The surface we're looking at is mostly helical, a patch of hydrophobic side chains interspersed with aspartates and running out to the end of the chain. It belongs to our target, a DUF3572 domain-containing protein from Alphaproteobacteria, and the binder covering it is a 119-residue nanobody. Every structure and binding effect I describe is computed rather than measured, and could be mistaken.

Here is the target: MNNHQAENIAIAALQYIAAHETYFDHFLASSGMEAEQIKHAITTVDFQISILDFICLDESLLLSFCQTAEIEPAEPYKAFQYLSYHN

And here is the starting nanobody: QVQLQESGGGLVQAGGSLRLSCAASGITISGQRLAWYRQTPGKQRERIAIIYRMGVARYVDSVKGRFTISRDDAKNTMYLQMNSLIPEDTAVYYCNLDYSSGLSYENFWGRGTQVTVSS

Computed backbone of the complex, before any changes:
Amino acid sequence: MNNHQAENIAIAALQYIAAHETYFDHFLASSGMEAEQIKHAITTVDFQISILDFICLDESLLLSFCQTAEIEPAEPYKAFQYLSYHN
Amino acid sequence: QVQLQESGGGLVQAGGSLRLSCAASGITISGQRLAWYRQTPGKQRERIAIIYRMGVARYVDSVKGRFTISRDDAKNTMYLQMNSLIPEDTAVYYCNLDYSSGLSYENFWGRGTQVTVSS
């Protein structure tokens, strides 16, 4: 796992959440953000960690995302750990 | 009724230490996102420390290595240990709880506690 791989997983997770209105609204509320702020926040490591923190704690969302992204279910958690400890 | 109550603020000399506490009542902090913010007059409230729901703590660069956020779920209380304080740390400190359960979301703030660091 490297920073580029972990960032790509976080961005893919956001795109997946954004395609689902209910999850997207919940993520925005839990992060204290408005949709307009996401363009500028998406490259920040703390925002990427927030996305992974959100998606990893909902098992159904996590599994459906991983299936769509064709990654193993453990990969989003590994990305969360990598970004949290190497940034 | 949900309340967050900060304590432990006060006046301290530069180089000193303080420990802030934030006791929660009416809501359980276990498994929730917890943060400390601070605000100086005329500036926006700044998040300085966070514990994510998966348990990882992170800090802004200005406090990293000096401040430690922690939680005691049995006491329903979060803490901020502040070491090597400098005058720039002078601010009102707020605790923050982001409660999330299913699709429900609620954000709670404490009233704040003043920390003043003298040179």
């Amino acid at each position: 796992m490297n920073n580029h791989q972990a960032e790509n997983i976080a961005i893919a997770a956001l795109q997946y959440i954004a395609a689902h209105e209910t999850y997207f609204d919940h993520f925005l509320a839990s992060s204290g953000m408005e949709a307009e702020q996401i363009k500028h926040a998406i490259t920040t490591v703390d925002f990427q960690i927030s996305i992974l923190d959100f998606i990893c704690l909902d098992e159904s969302l996590l599994l459906s995302f991983c299936q769509t992204a064709e990654i193993e279910p453990a990969e989003p958690y590994k990305a969360f750990q990598y970004l949290s400890y190497h940034n | 009724q949900v309340q967050l109550q900060e304590s432990g603020g006060g006046l301290v000399q530069a180089g000193g230490s303080l420990r802030l506490s934030c006791a929660a009542s009416g809501i359980t902090i276990s498994g929730q996102r917890l943060a400390w913010y601070r605000q100086t007059p005329g500036k926006q409230r700044e998040r300085i420390a966070i514990i994510y729901r998966m348990g990882v703590a992170r800090y802004v660069d200005s406090v990293k290595g000096r401040f430690t956020i922690s939680r005691d779920d049995a006491k329903n209380t979060m803490y901020l240990q502040m070491n090597s304080l400098i005058p720039e740390d002078t601010a009102v400190y707020y605790c923050n709880l982001d409660y999330s359960s299913g699709l429900s979301y609620e954000n709670f703030w404490g009233r704040g506690t003043q920390v003043t660091v003298s040179s």

I number each chain sequentially, without an antibody scheme. At the start, the binder's CDR2 lays Tyr52, Met54 and Val56 around the target's Phe80, while the backbone of binder residues 53 and 54 hydrogen-bonds to the target's Asp53. Also in CDR2, Arg58 forms a salt bridge with the target's Asp46, rests against its Ile49, and hydrogen-bonds to the backbone of its Ser84 and Asn87. From CDR3, Tyr105 leans on the target's His26 and Ser30. This design is our running best, and each variant is built on whichever design holds that place.

R58P is likely a major setback. The variant has no reliably predicted position on the target, so there are no new contacts to read. Proline has neither arginine's charge nor its hydrogen-bond donors, and it may also distort the binder's backbone.

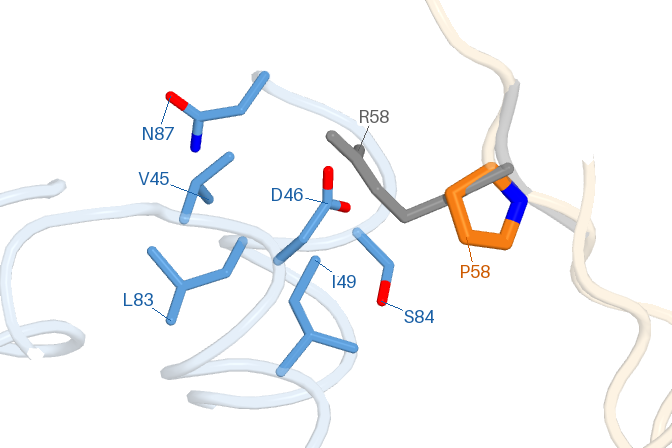
R58P is overlaid on the earlier design's pose, with the old side chain gray, the new one orange, and target residues including Asp46, Ile49 and Asn87 blue. Here and below, any dashes link polar atoms that lie close in one sampled model; a bond that most other predictions lack is treated as absent in the text.

Looking at R58F, the predicted binding verdict is strongly unfavorable. Again, no trustworthy complex emerges. Phenylalanine is easier on the backbone and could in principle cover the target's Ile49, so I infer that hydrophobic bulk cannot replace arginine's polar bonds.

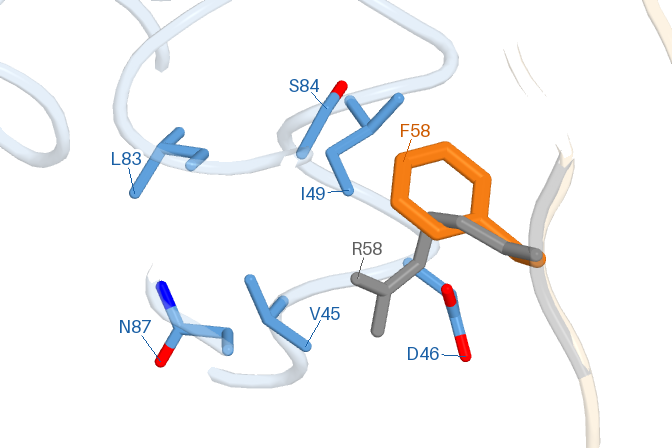
R58F is overlaid on the earlier design's pose, near the target's Asp46, Ile49 and Ser84.

Against the target, V56A with S101N makes for a better binder, by prediction. In CDR2, Val56 lies against the target's Phe80, Ser84 and Tyr85, and the smaller alanine keeps the aromatic contacts while letting go of the serine. Binder position 101, in CDR3, has no lasting contact before or after. These contacts don't explain the gain, and I can't assign it to either mutation. Both go forward.

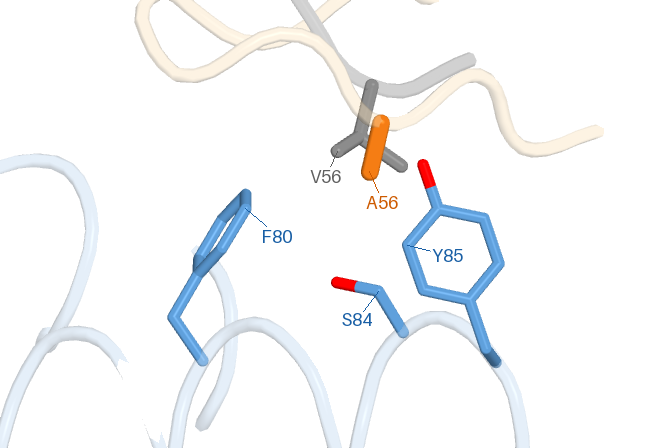
V56A is shown beside the target's Phe80, Ser84 and Tyr85.

If R58L, G102Q and Y105D are made, the binder is expected to bind far worse. Beforehand, its Gly102 grazes the target's Asp58 and its Tyr105 covers the target's Ala29 and Ser30; afterward, its placement is uncertain. Leucine cannot form the salt bridge, which may be explanation enough, though the CDR3 mutations could contribute.

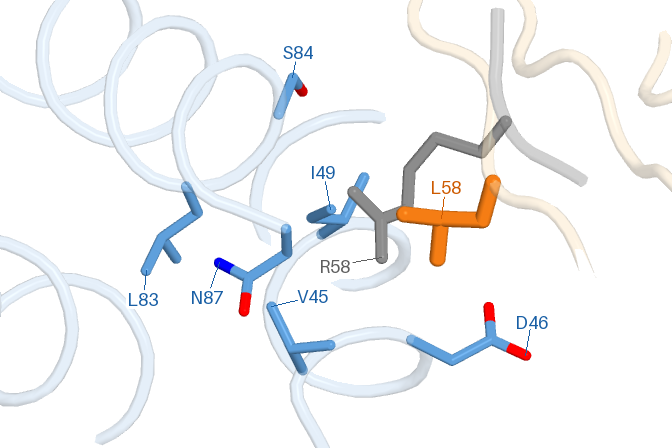
R58L appears with the target's Asp46, Ile49, Ser84 and Asn87.

According to the prediction, the variant with R33Q, M54L and G55N binds better than the running best. In CDR1, Arg33 hydrogen-bonds to the backbone of the target's Ser30, whereas glutamine only brushes the target's Asp53. In CDR2, Leu54 keeps methionine's backbone hydrogen bond to that aspartate and its contacts with the target's Asp53, Cys56, Tyr77 and Phe80, and it also reaches Leu57. Binder position 55 just skims the target's Tyr85 either way. Branched leucine may fit this hydrophobic patch more snugly, but the three mutations share the credit, and all are kept.

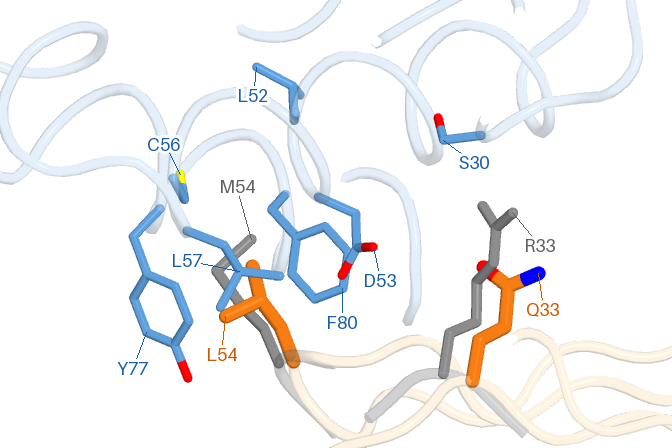
M54L and R33Q are shown among the target's Ser30, Asp53, Cys56, Leu57, Tyr77 and Phe80.

If I had to sum up the prediction for R58Y with Y105H, it'd be much worse. In the running best, Arg58 holds its polar bonds and Tyr105 sits against the target's Ser30 and Phe54. The variant can't be placed with any assurance. I suspect the missing arginine, although the histidine's effect isn't separated here.

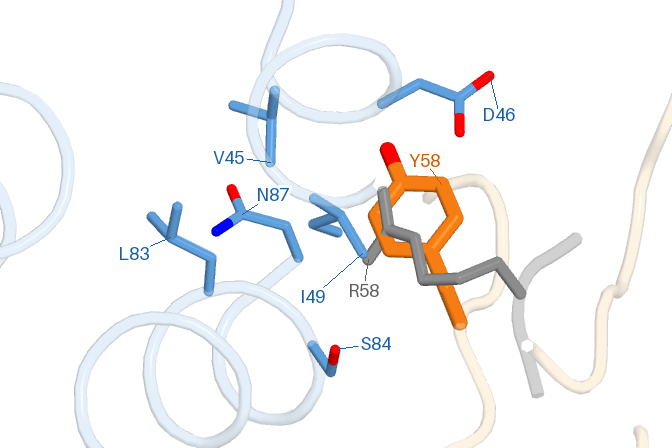
R58Y is drawn with the target's Asp46, Ile49, Ser84 and Asn87.

R58S with Y105P is likely a severe setback. The same contacts are at stake, and no dependable binding arrangement is found. Serine can hydrogen-bond, but it is uncharged and probably too short to link the target's Asp46 to its chain end. Proline may also reshape CDR3.

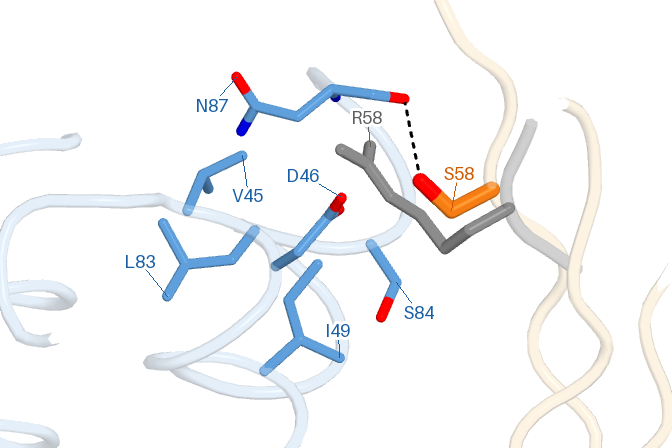
R58S is seen near the target's Asp46, Ile49, Ser84 and Asn87.

Looking at D98N, the computed binding verdict is favorable. In CDR3, Asp98 makes only glancing contact with the target's Ser30, and asparagine lightly touches its Ala29, Ser30 and Gly32. This mutation stands alone, so it earns the credit. The side chain keeps its size but loses a negative charge and gains a hydrogen-bond donor. My inference is that this suits an acidic target, especially where a helix ends and exposes backbone carbonyls. Asn98 joins the running best.

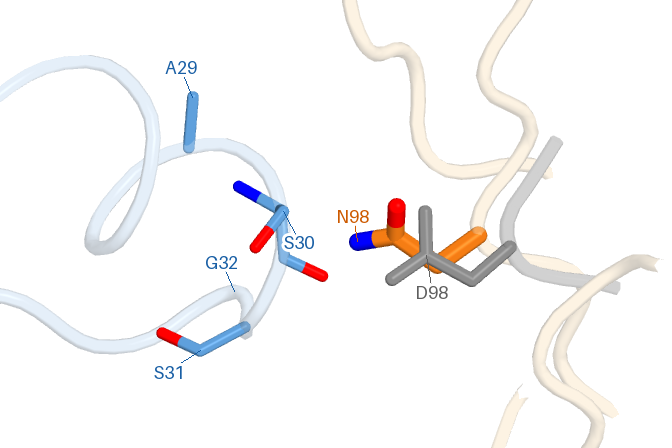
D98N is shown alongside the target's Ala29, Ser30, Ser31 and Gly32.

Against the target, A56G with R58K makes for a far worse predicted binder. Lys58 keeps the salt bridge to the target's Asp46 and lies along its Val45, Ile49 and Asn87, but the hydrogen bonds to the backbone of Ser84 and Asn87 disappear. Gly56 hardly reaches the target's Phe80, where alanine sits firmly. Elsewhere, the binder's Arg47 gains a salt bridge to the target's Asp46, and the binder's Tyr52 loses its bond to that residue's backbone. Positive charge alone may be insufficient without arginine's forked array of donors, though glycine could account for some of the loss.

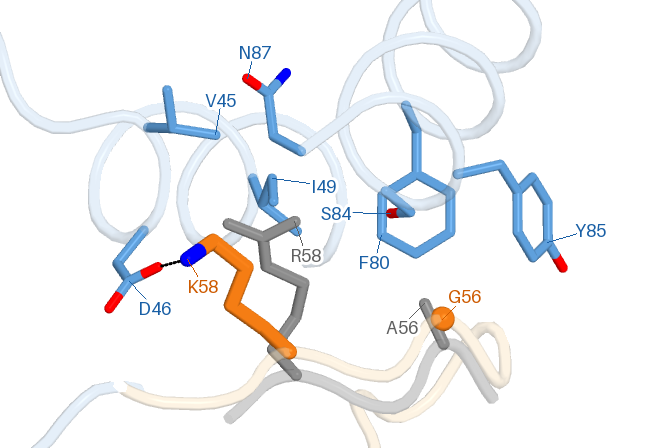
R58K and A56G appear with the target's Asp46, Ile49, Phe80, Ser84 and Asn87.

If R58Y and Y105F are made, the binder is predicted to bind much worse. Tyr58 rests against the target's Asp46, Ile49 and Asn87 without arginine's salt bridge or hydrogen bonds. Phe105 keeps tyrosine's contacts with the target's His26, Ala29 and Ser30. The binder's Arg47 and Tyr52 form new bonds to the target's Asp46, and its Lys64 bonds to the target's backbone at Asn87, while its Leu54 slips off the target's Cys56. The new bonds apparently don't make up for what is lost.

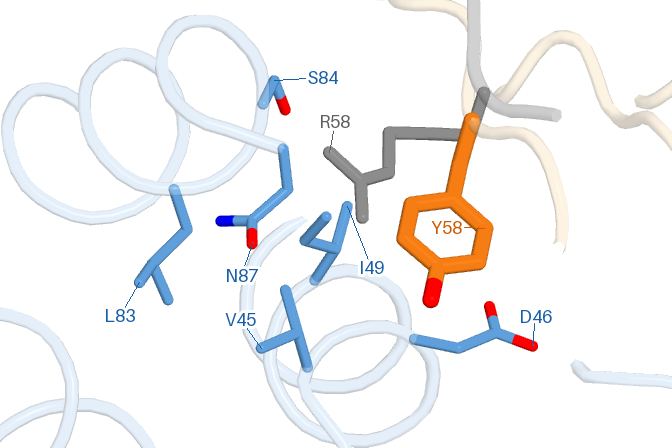
R58Y is pictured beside the target's Asp46, Ile49 and Asn87.

According to the prediction, the Y105F variant binds about as well as the running best. Either ring covers the target's His26, Ala29 and Ser30, so the hydroxyl seems dispensable. That also points to R58Y as the source of the previous variant's loss. The running best stays as it is.

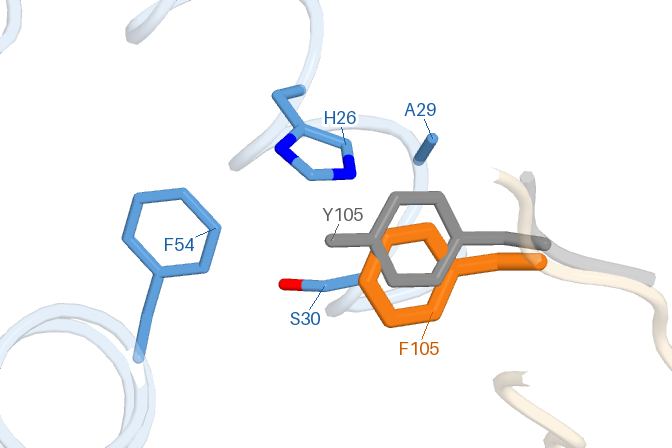
Y105F is shown with the target's His26, Ala29, Ser30 and Phe54.

If I had to sum up Y52I, it'd be far worse in predicted binding. The binder's Tyr52 spreads its ring across the target's Ile49, Ser50, Asp53 and Phe80, and hydrogen-bonds to the target's backbone at Asp46. With isoleucine, no convincing complex appears. It is hydrophobic too, so I infer that this site favors the flat ring, the hydroxyl, or both.

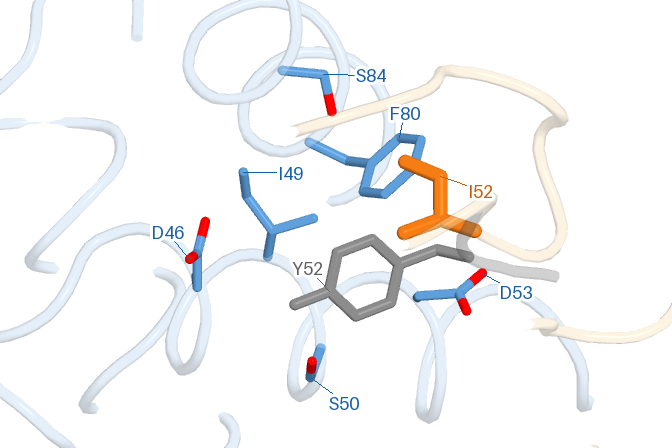
Y52I is drawn among the target's Asp46, Ile49, Ser50, Asp53 and Phe80.

R58G with N98G is likely a large setback. The binder gives up both the arginine that bridges to the target's Asp46 and the amide near the target's Ser30, and its position becomes uncertain. Two glycines may also loosen its backbone. Since other variants lacking Arg58 fare just as badly, this says little about position 98.

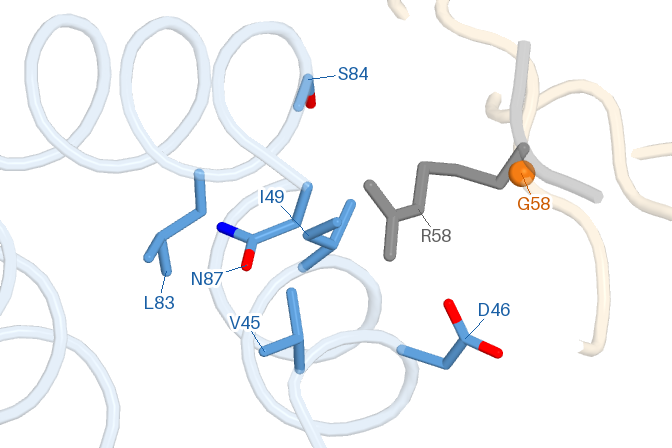
R58G is seen with the target's Asp46, Ile49, Ser84 and Asn87.

Looking at L54A with N98L, the predicted verdict is heavily unfavorable. There is no reliable complex to inspect. Alanine could still make the backbone hydrogen bond, but is probably too small to span the target's Cys56, Leu57, Tyr77 and Phe80 as the binder's Leu54 does. Leucine at binder position 98 replaces a polar group near the target's Ser30 with a greasy one. Either mutation, or both, could be responsible.

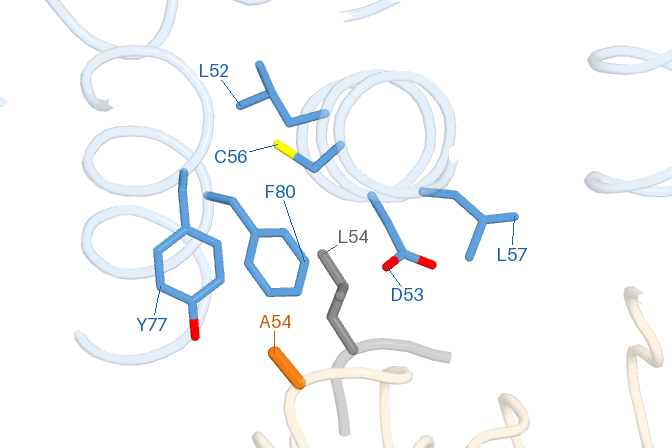
L54A appears amid the target's Asp53, Cys56, Leu57, Tyr77 and Phe80.

Against the target, A56I makes for an essentially unchanged binder, as computed. Alanine meets only the target's Phe80, while isoleucine also reaches its Ser84 and Tyr85. The extra contact brings no evident benefit, and the extra bulk no evident penalty, so I wouldn't read the earlier V56A result as a demand for a small residue. Alanine stays.

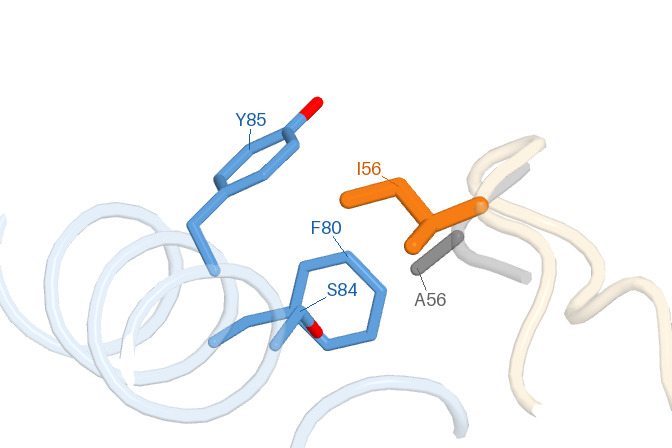
A56I is pictured next to the target's Phe80, Ser84 and Tyr85.

If S100N and Y105A are made, the binder is expected to bind better. Its Ser100 has no persistent contact, but Asn100 hydrogen-bonds to the target's His26. Ala105 gives up tyrosine's contact with that histidine and stays against the target's Ala29 and Ser30. Meanwhile, the backbone of the binder's Ser104 bonds to the same histidine, and its Asn98 settles onto the target's Ser30. Removing the ring may let CDR3 draw closer, although neither mutation is tested alone. Both are carried forward.

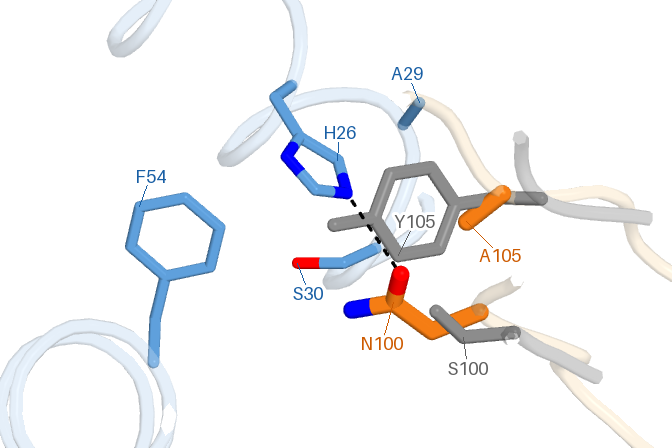
Y105A and S100N are shown with the target's His26, Ala29, Ser30 and Phe54.

According to the prediction, the variant with R58L and S104E binds far worse than the running best. Of arginine's contacts, Leu58 retains only the one with the target's Ile49. In CDR3, Glu104 has no stable contact, and the backbone bond to the target's His26 is gone. The binder's Arg47 and Tyr52 again pick up bonds to the target's Asp46 without rescuing the result. Both mutated sites lose bonds, so both may contribute.

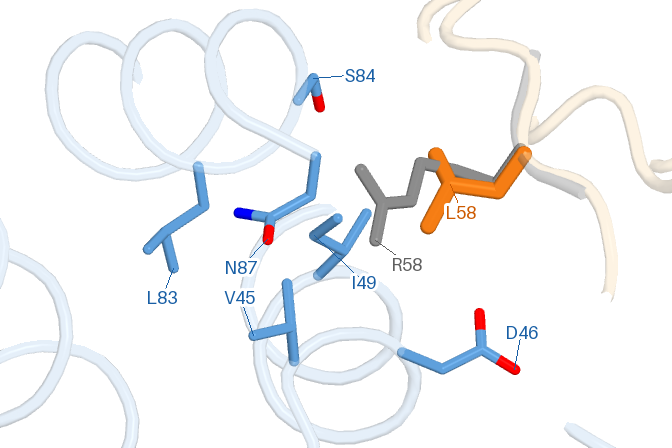
R58L is drawn near the target's Asp46, Ile49, Ser84 and Asn87.

The best design overall therefore carries R33Q, M54L, G55N, V56A, D98N, S100N, S101N and Y105A. It is predicted to bind far better than the start, with a confidently modelled interface. In that complex, the binder's Asn98 also hydrogen-bonds to the target's backbone at Ala29, and its Arg53 does so at the target's Ser30.

Here is its sequence: QVQLQESGGGLVQAGGSLRLSCAASGITISGQQLAWYRQTPGKQRERIAIIYRLNAARYVDSVKGRFTISRDDAKNTMYLQMNSLIPEDTAVYYCNLNYNNGLSAENFWGRGTQVTVSS

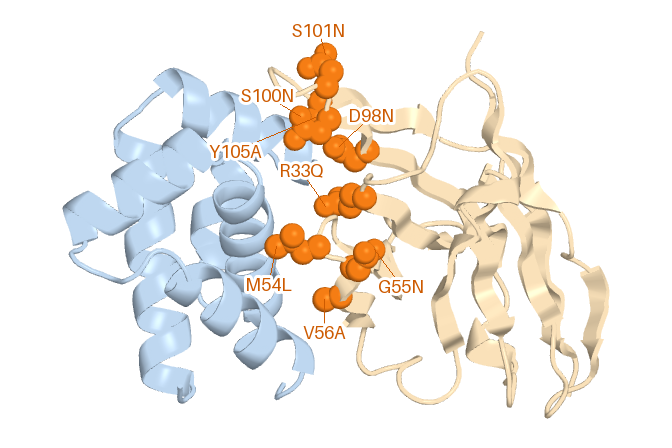
The whole final complex shows the target in pale blue and the binder in pale orange, with side chains that differ from the start as orange spheres.

So what does this target want from a binder? The predictions favor an interface carried by CDR2, with arginine at position 58 to pair with the target's Asp46 and bond to the backbone near its chain end. They favor tyrosine at binder position 52, offering a ring and a hydrogen bond, and a sizeable hydrophobic residue such as leucine at 54, with the adjoining backbone bonded to the target's Asp53. Binder position 56 accepts alanine or isoleucine about equally.

In CDR3, they favor neutral hydrogen-bonding groups facing the target's His26, Ala29 and Ser30: asparagine at 98, and asparagine at 100 paired with alanine at 105, where no ring is needed. They argue against aspartate at 98, against trading Tyr52 for isoleucine, and against shrinking Leu54 while making 98 hydrophobic. Most consistently, they argue against replacing the binder's Arg58, since every variant without it is predicted to bind far worse.